# Fitting a minibinder to a bacterial Se/S carrier-like domain

How can a small helical protein cover a hydrophobic patch whose rim carries both positive and negative charge? That is the problem at this site on a bacterial putative Se/S carrier protein-like domain-containing protein, where valine, isoleucine and proline lie among arginine, lysine and glutamate. Every effect on binding described here, like every structure, is computed rather than measured.

Target sequence: MTGKPDYLIALFNSVSHVIRAERILNGQGIPHKIVPVPKHISSDCGVCIRFLPEYRDQIIQKLEGKTEIIEIREL

Starting binder: PSEEEIEKMIDDMRLLIDLLKRLVKEESKERVKILFPYFKKLYEAMVEARKEAESNKEFREVFKEAEETVNKLIKYLQ

Computed backbone of the complex, before any changes:
């Protein structure tokens, strides 16, 4: 019983990578949001893309070869 | 900056302005606040590059739009 969904985040090397990923996902209609990287995660980039687990494989596939995801973590 | 670096600045700023405008339209002030430091940093980099990039029409157009967006976002965020 949770008051919010179990989100995943995709981490990127730079904000440039994040905004390119966002553009692709937005153009494909894949639900996502740009959020701050959680404080407990060490990252060179302070923002990441949050999404529901059901879109994980779609996101990986659509971004493959276009903008590199460094890591996917639980939010 | 190289011609490739100038083109990257143009592309990144276009994407960022489009995103920021969508977030403002959605009234996502928190998301705009999250991205504003990056937007301002990129804008300042474009200011530094403008002498070397002034012959590039696309740079001038995007820079003008970025300048207008900076002013609007400062007011939007207080």
């Amino acid at each position: 019983m949770t008051g919010k969904p179990d989100y995943l985040i995709a981490l990127f090397n730079s904000v440039s990578h994040v905004i390119r990923a966002e553009r692709i996902l937005n153009g494909q209609g894949i639900p996502h949001k740009i959020v701050p990287v959680p404080k407990h995660i060490s990252s060179d980039c302070g923002v990441c893309i949050r999404f529901l687990p059901e879109y994980r494989d779609q996101i990986i596939q659509k971004l493959e070869g276009k903008t590199e995801i460094i890591e996917i973590r639980e939010l | 900056p190289s011609e490739e670096e100038i083109e990257k600045m143009i592309d990144d700023m276009r994407l960022l302005i489009d995103l920021l405008k969508r977030l403002v339209k959605e009234e996502s002030k928190e998301r705009v606040k999250i991205l504003f430091p990056y937007f301002k940093k990129l804008y300042e980099a474009m200011v530094e590059a403008r002498k070397e990039a002034e012959s590039n029409k696309e740079f001038r157009e995007v820079f003008k739009e970025a300048e207008e967006t900076v002013n609007k976002l400062i007011k939007y965020l207080q």

The binder's first helix lies against a helical stretch of the target bearing Ser16, Ile19, Arg20, Glu22 and Arg23. Its second helix reaches target Val15 and the strand from Lys33 to Pro36. Each step edits the parent, meaning the best design so far, and is judged against it.

## Step 1: p.Leu35Trp

With p.Leu35Trp, the design ranks far lower than the parent. This second-helix leucine rests against target Ile34, whereas tryptophan only grazes target Val47, and binder Tyr38 loses contact with target Val15. The large indole ring probably cannot fit where leucine sits.

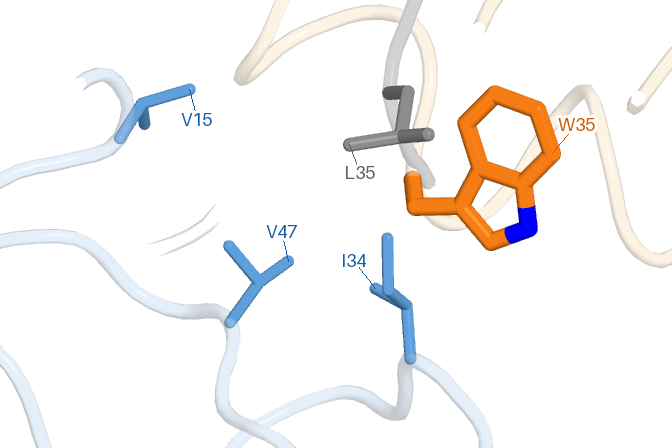
The p.Leu35Trp edit, with the old side chain in gray, the new one in orange, and target Val15, Ile34 and Val47 in blue. In every panel, a dashed line is a polar contact in that particular model; only those that persist from model to model count as bonds in the text.

## Step 2: p.Asp12Val, p.Leu19Thr and p.Arg31Lys

Together, p.Asp12Val, p.Leu19Thr and p.Arg31Lys bring a large predicted loss. In the parent, Asp12 hydrogen-bonds to target Ser16 and pairs with target Arg20, Leu19 leans on target Glu22, and Arg31 hydrogen-bonds to the backbone of target Ile34. Their replacements make only glancing contact, and the binder shifts. No single edit can be assigned the blame.

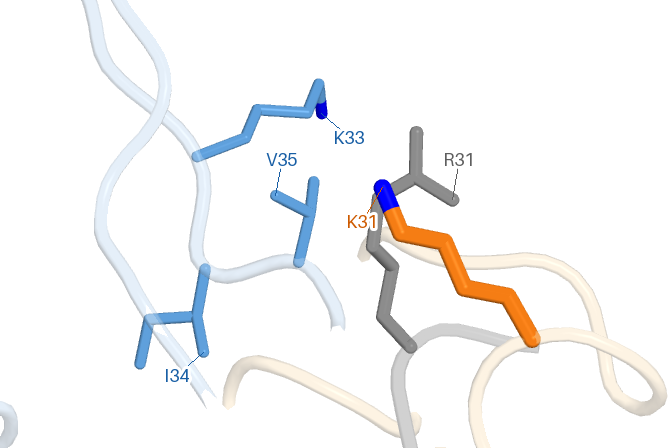
The p.Arg31Lys edit near target Lys33, Ile34 and Val35, with the old binder laid onto the new pose.

## Step 3: p.Tyr38Met

The second-helix edit p.Tyr38Met is far inferior by the score. Methionine keeps tyrosine's contact with target Val15 and adds target Val47, so the contacts do not explain the drop. A flexible chain may be a poor substitute for a flat, rigid ring.

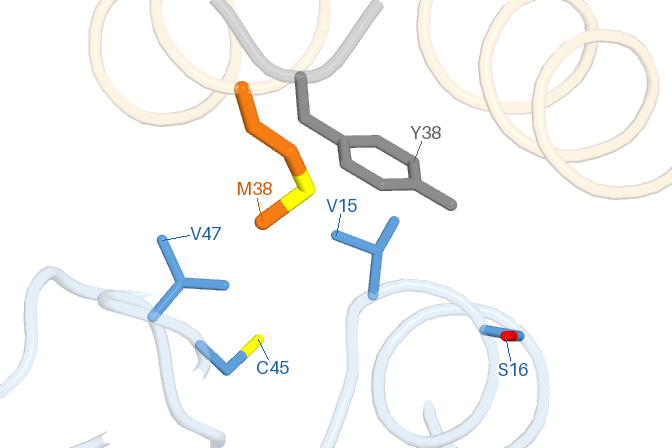
The p.Tyr38Met edit beside target Val15, Ser16, Cys45 and Val47.

## Step 4: p.Tyr38Glu

At the same position, p.Tyr38Glu ranks far lower. Glutamate touches target Val15 and Val47 and hydrogen-bonds to the backbone of target Gly46, but losses elsewhere include the salt bridge from binder Asp12 to target Arg20. Placing a carboxylate among valines may cost more than the hydrogen bond repays.

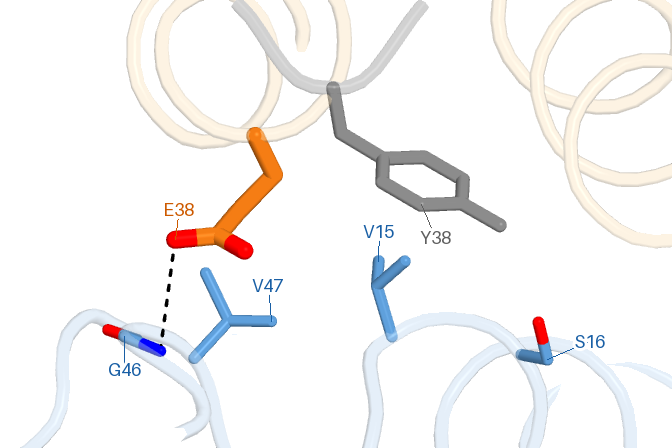
The p.Tyr38Glu edit beside target Val15, Ser16, Gly46 and Val47.

## Step 5: p.Asp12Gln

The edit p.Asp12Gln gives a large predicted loss. Glutamine still hydrogen-bonds to target Ser16, but its neutral amide cannot form a salt bridge with target Arg20. Binder Leu15 also loses its packing against target Ile19 and Arg20. This suggests that hydrogen bonding alone cannot replace aspartate's charge.

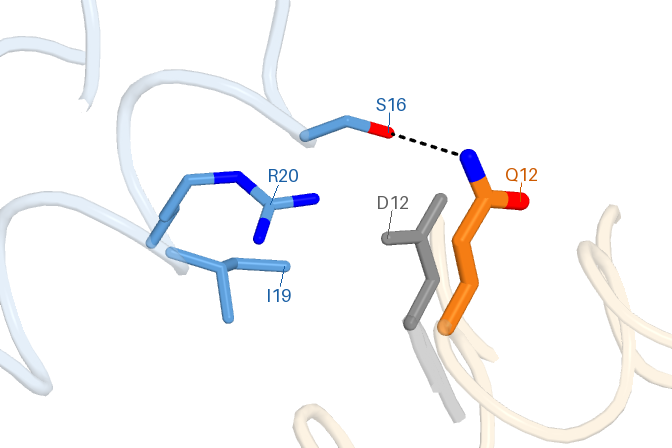
The p.Asp12Gln edit with target Ser16, Ile19 and Arg20.

## Step 6: p.Ile10Val

Trimming a first-helix side chain with p.Ile10Val yields a design that ranks higher and becomes the parent. Neither residue makes lasting contact with the target, so the interface offers no direct explanation.

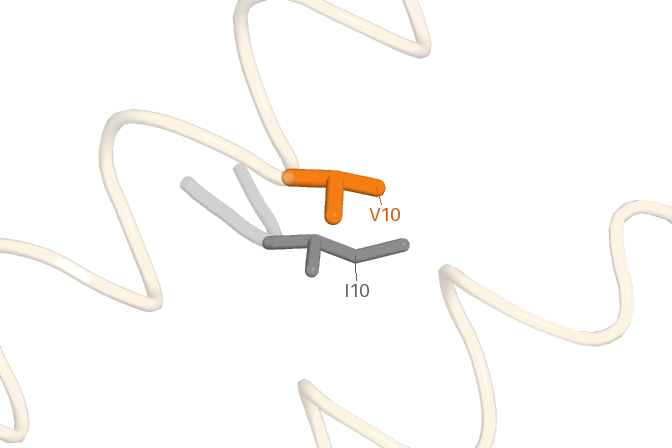
The p.Ile10Val edit, with no target residue close enough to draw.

## Step 7: p.Met46Phe

In the second helix, p.Met46Phe is inferior by the score and is dropped. The position has no consistent target contact before or after. The bulkier ring might disturb the binder's own packing.

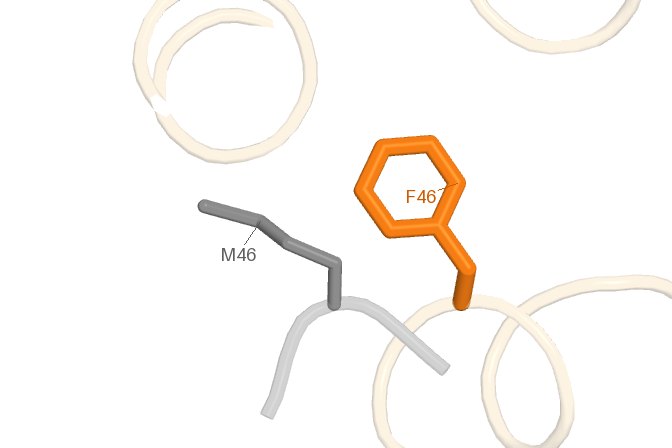
The p.Met46Phe edit, with no target residue within drawing range.

## Step 8: p.Lys8Gln

The first-helix edit p.Lys8Gln produces a predicted gain and is carried forward. Lysine holds a positive charge close to target Arg20, while neutral glutamine packs against that arginine. Relief of repulsion is the likely benefit, even though a salt bridge between binder Asp18 and target Arg23 disappears.

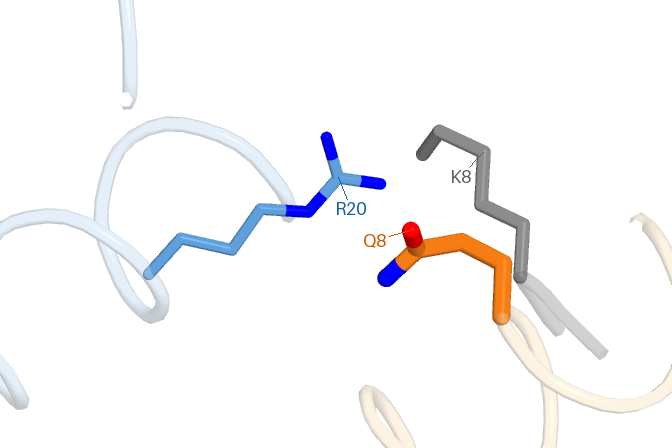
The p.Lys8Gln edit next to target Arg20.

## Step 9: p.Asp11Ile, p.Leu15Ile and p.Ala45Glu

The combination of p.Asp11Ile, p.Leu15Ile and p.Ala45Glu is superior by the score, and all three enter the parent. Binder Ile15 lies against target Ile19, Arg20 and Arg23, just as leucine does, while binder positions 11 and 45 make no regular contact. These unchanged contacts neither explain the gain nor single out an edit.

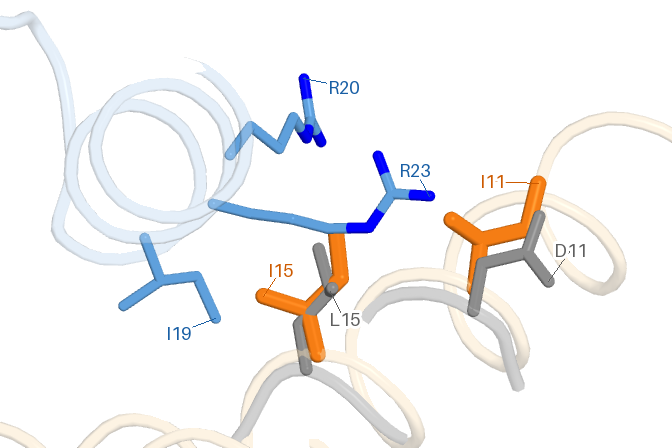
The p.Leu15Ile and p.Asp11Ile edits with target Ile19, Arg20 and Arg23.

## Step 10: p.Arg22Asn

The variant carrying p.Arg22Asn ranks far lower. From the first helix, arginine forms a salt bridge with target Glu22 and rests against target Asn26. With asparagine, the binder cannot be placed reliably, plausibly because this side chain lacks both the reach and the charge.

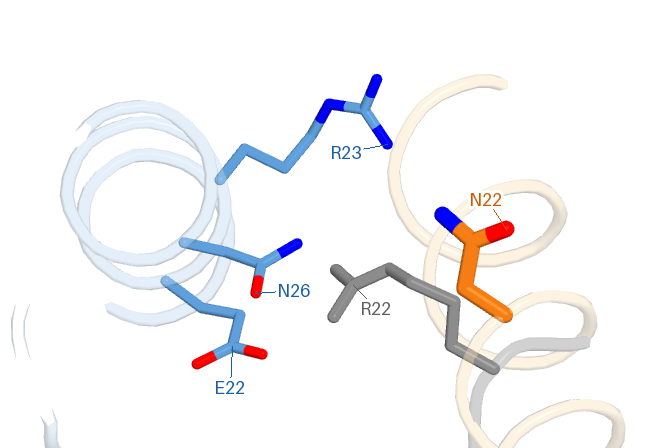
The p.Arg22Asn edit with target Glu22, Arg23 and Asn26.

## Step 11: p.Leu35Trp

Applied to the current parent, p.Leu35Trp causes a large predicted loss. Leucine now lies along target Ile34, Val35 and Pro36, while the tryptophan variant has no dependable binding arrangement. Seeing the loss in two backgrounds strengthens the inference that space here is limited.

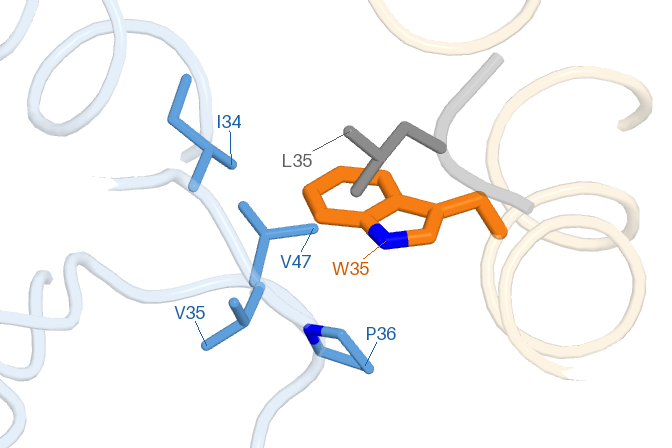
The p.Leu35Trp edit with target Ile34, Val35, Pro36 and Val47.

## Step 12: p.Leu19Ile

The isomer swap p.Leu19Ile proves far inferior by the score. In this parent, the binder's leucine spans target Ile19 in the helix and target Ile34 in the strand. Isoleucine keeps the former but trades the latter for target Glu22. Branching closer to the backbone seems to spoil that hydrophobic bridge.

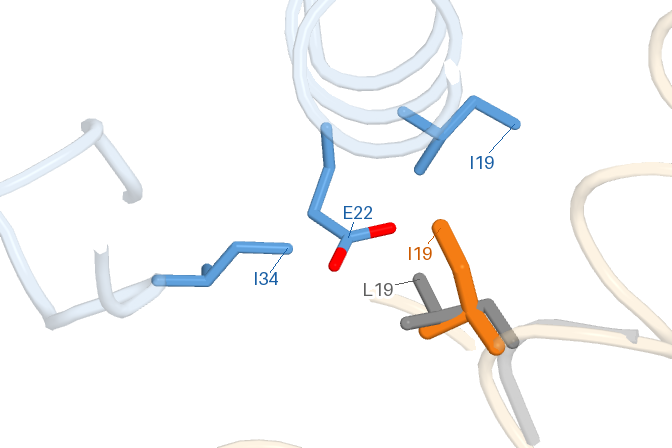
The p.Leu19Ile edit among target Ile19, Glu22 and Ile34.

## Step 13: p.Gln8His, p.Asp12Glu and p.Glu27Pro

A design with p.Gln8His, p.Asp12Glu and p.Glu27Pro ranks far lower. The parent's Gln8 and Asp12 both engage target Arg20, and its loop residue Glu27 pairs with target Lys33. The variant's placement is uncertain. Proline removes a charge and constrains the loop, but either edit near the arginine could also be responsible.

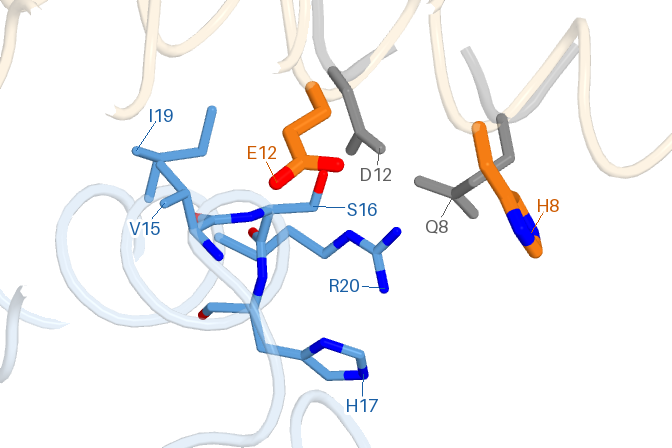
The p.Asp12Glu and p.Gln8His edits near target Ser16, Ile19 and Arg20, with the variant laid onto the parent's pose.

## Step 14: p.Leu42Asp

Introducing p.Leu42Asp in the second helix leads to a large predicted loss. Aspartate keeps leucine's contact with target Val15 and adds a hydrogen bond to target Ser16, but binder Gln8 and Ile15 stop packing against target Arg20. As in step 4, a charge beside valine probably pays a price for shedding water.

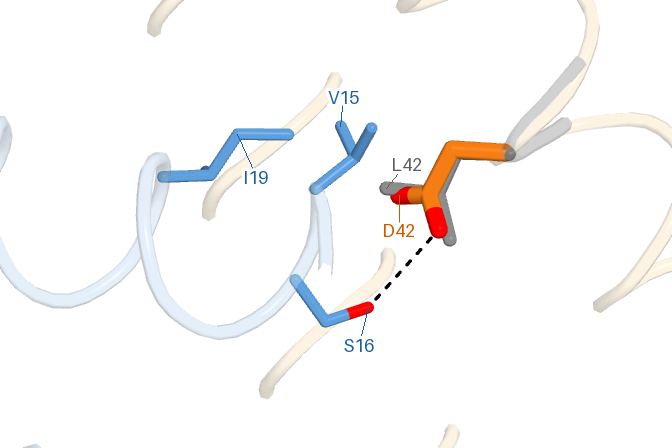
The p.Leu42Asp edit beside target Val15, Ser16 and Ile19.

## Step 15: p.Tyr38His

With p.Tyr38His, the design ranks about level with the parent, which keeps its tyrosine. Both rings sit against target Gly46 and Val47. Set beside the methionine and glutamate results, albeit from an earlier parent, this suggests that a flat aromatic ring is what counts.

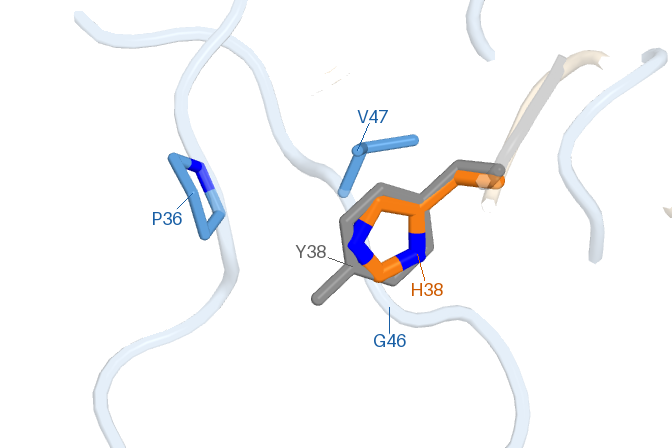
The p.Tyr38His edit with target Pro36, Gly46 and Val47.

## Step 16: p.Arg31Glu

The charge reversal p.Arg31Glu is far inferior by the score. This second-helix arginine sits near the like charge of target Lys33, but it also hydrogen-bonds to the backbone of target Ile34. The glutamate variant finds no convincing placement. A carboxylate cannot donate that bond, which may matter more than easing the repulsion.

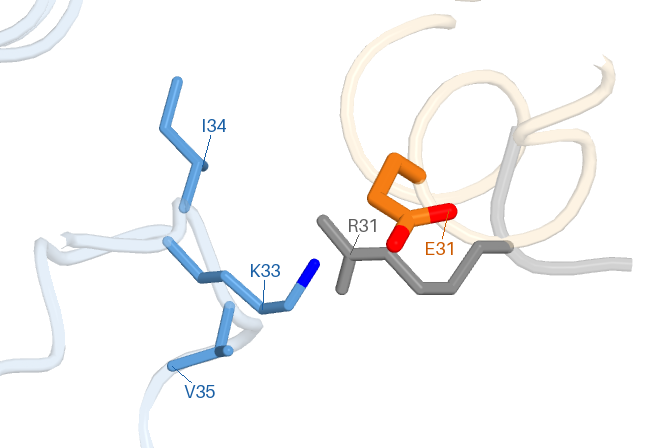
The p.Arg31Glu edit near target Lys33, Ile34 and Val35, with the variant laid onto the parent's pose.

## Step 17: p.Met46Phe

In the current background, p.Met46Phe ranks far lower. Methionine has no lasting target contact, yet replacing it leaves the binder's position unresolved. The contacts give no reason, though an effect on the binder's fold would fit both tests of this edit.

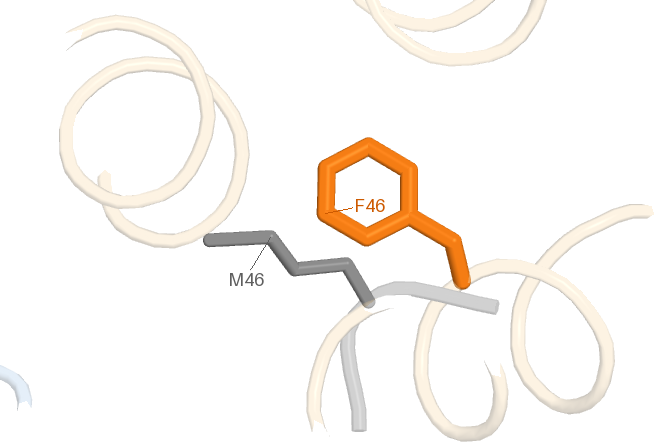
The p.Met46Phe edit, with no target residue near enough to appear.

## Step 18: p.Leu35Lys, p.Phe39Thr and p.Leu42Trp

Combining p.Leu35Lys, p.Phe39Thr and p.Leu42Trp results in a large predicted loss. On the parent's second helix, Leu35 covers the target strand, Phe39 meets target Val15, Ile19 and Ile34, and Leu42 touches target Val15. No trustworthy complex emerges for the variant. Adding charge, polarity and bulk at once probably disrupts this hydrophobic face, though the effects cannot be separated.

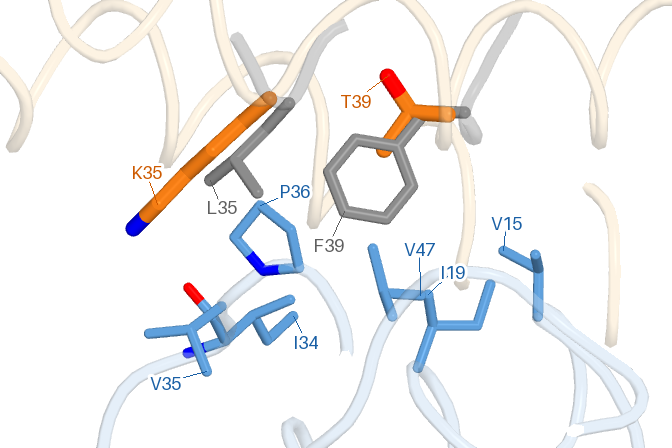
The p.Leu35Lys and p.Phe39Thr edits near target Val15, Ile19, Ile34 and Pro36, with the variant laid onto the parent's pose.

## Step 19: p.Asp12Gly

Removing a side chain with p.Asp12Gly makes the design rank far lower. The salt bridge to target Arg20 vanishes, glycine only brushes that residue and target Ile19, and binder Gln8 loses its contact with the arginine. This fits a need for negative charge, although glycine may also destabilize the helix.

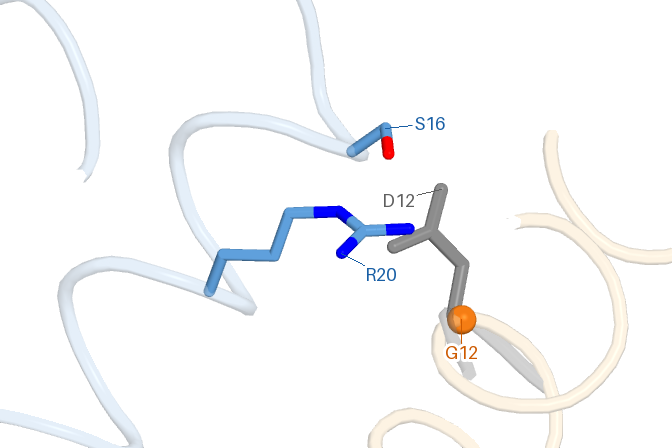
The p.Asp12Gly edit with target Ser16 and Arg20.

## The final design and what the target favors

The best design comes from step 9 and ranks far higher than the start. It carries p.Lys8Gln, p.Ile10Val, p.Asp11Ile, p.Leu15Ile and p.Ala45Glu, and its interface is predicted with confidence.

Final binder: PSEEEIEQMVIDMRILIDLLKRLVKEESKERVKILFPYFKKLYEEMVEARKEAESNKEFREVFKEAEETVNKLIKYLQ

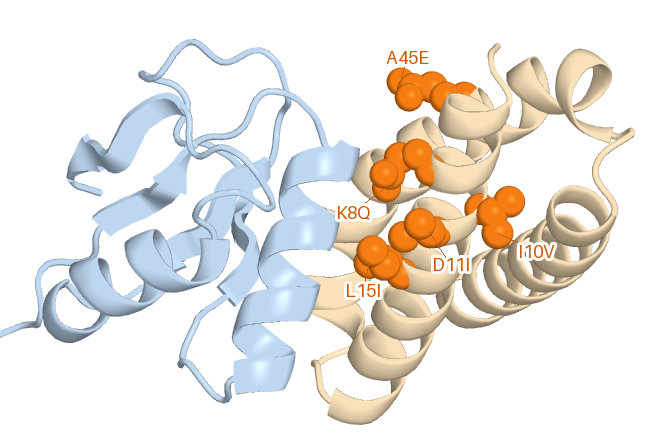
The whole final complex, with the target in pale blue, the binder in pale orange and side chains that differ from the start as orange spheres.

The predictions favor a closely fitted hydrophobic center. Binder Ile15 lies on the target helix, binder Leu19 and Phe39 bridge target Ile19 and Ile34, binder Ile34 and Leu35 cover the strand, and binder Leu42 meets target Val15. Binder position 38 does best with a ring, either tyrosine or histidine.

Around that center, they favor matched polar partners: binder Asp12 and a neutral Gln8 for target Arg20, binder Arg22 for target Glu22, and binder Arg31 for the backbone of target Ile34. Binder Glu27 pairs with target Lys33, although it, like binder Phe39, is never tested alone.

On the binder, the predictions argue against acids at 31, 38 or 42, tryptophan at 35, branching near the backbone at 19, and removing the charge at 12 or 22. They also disfavor phenylalanine at 46, even though that position lies away from the target.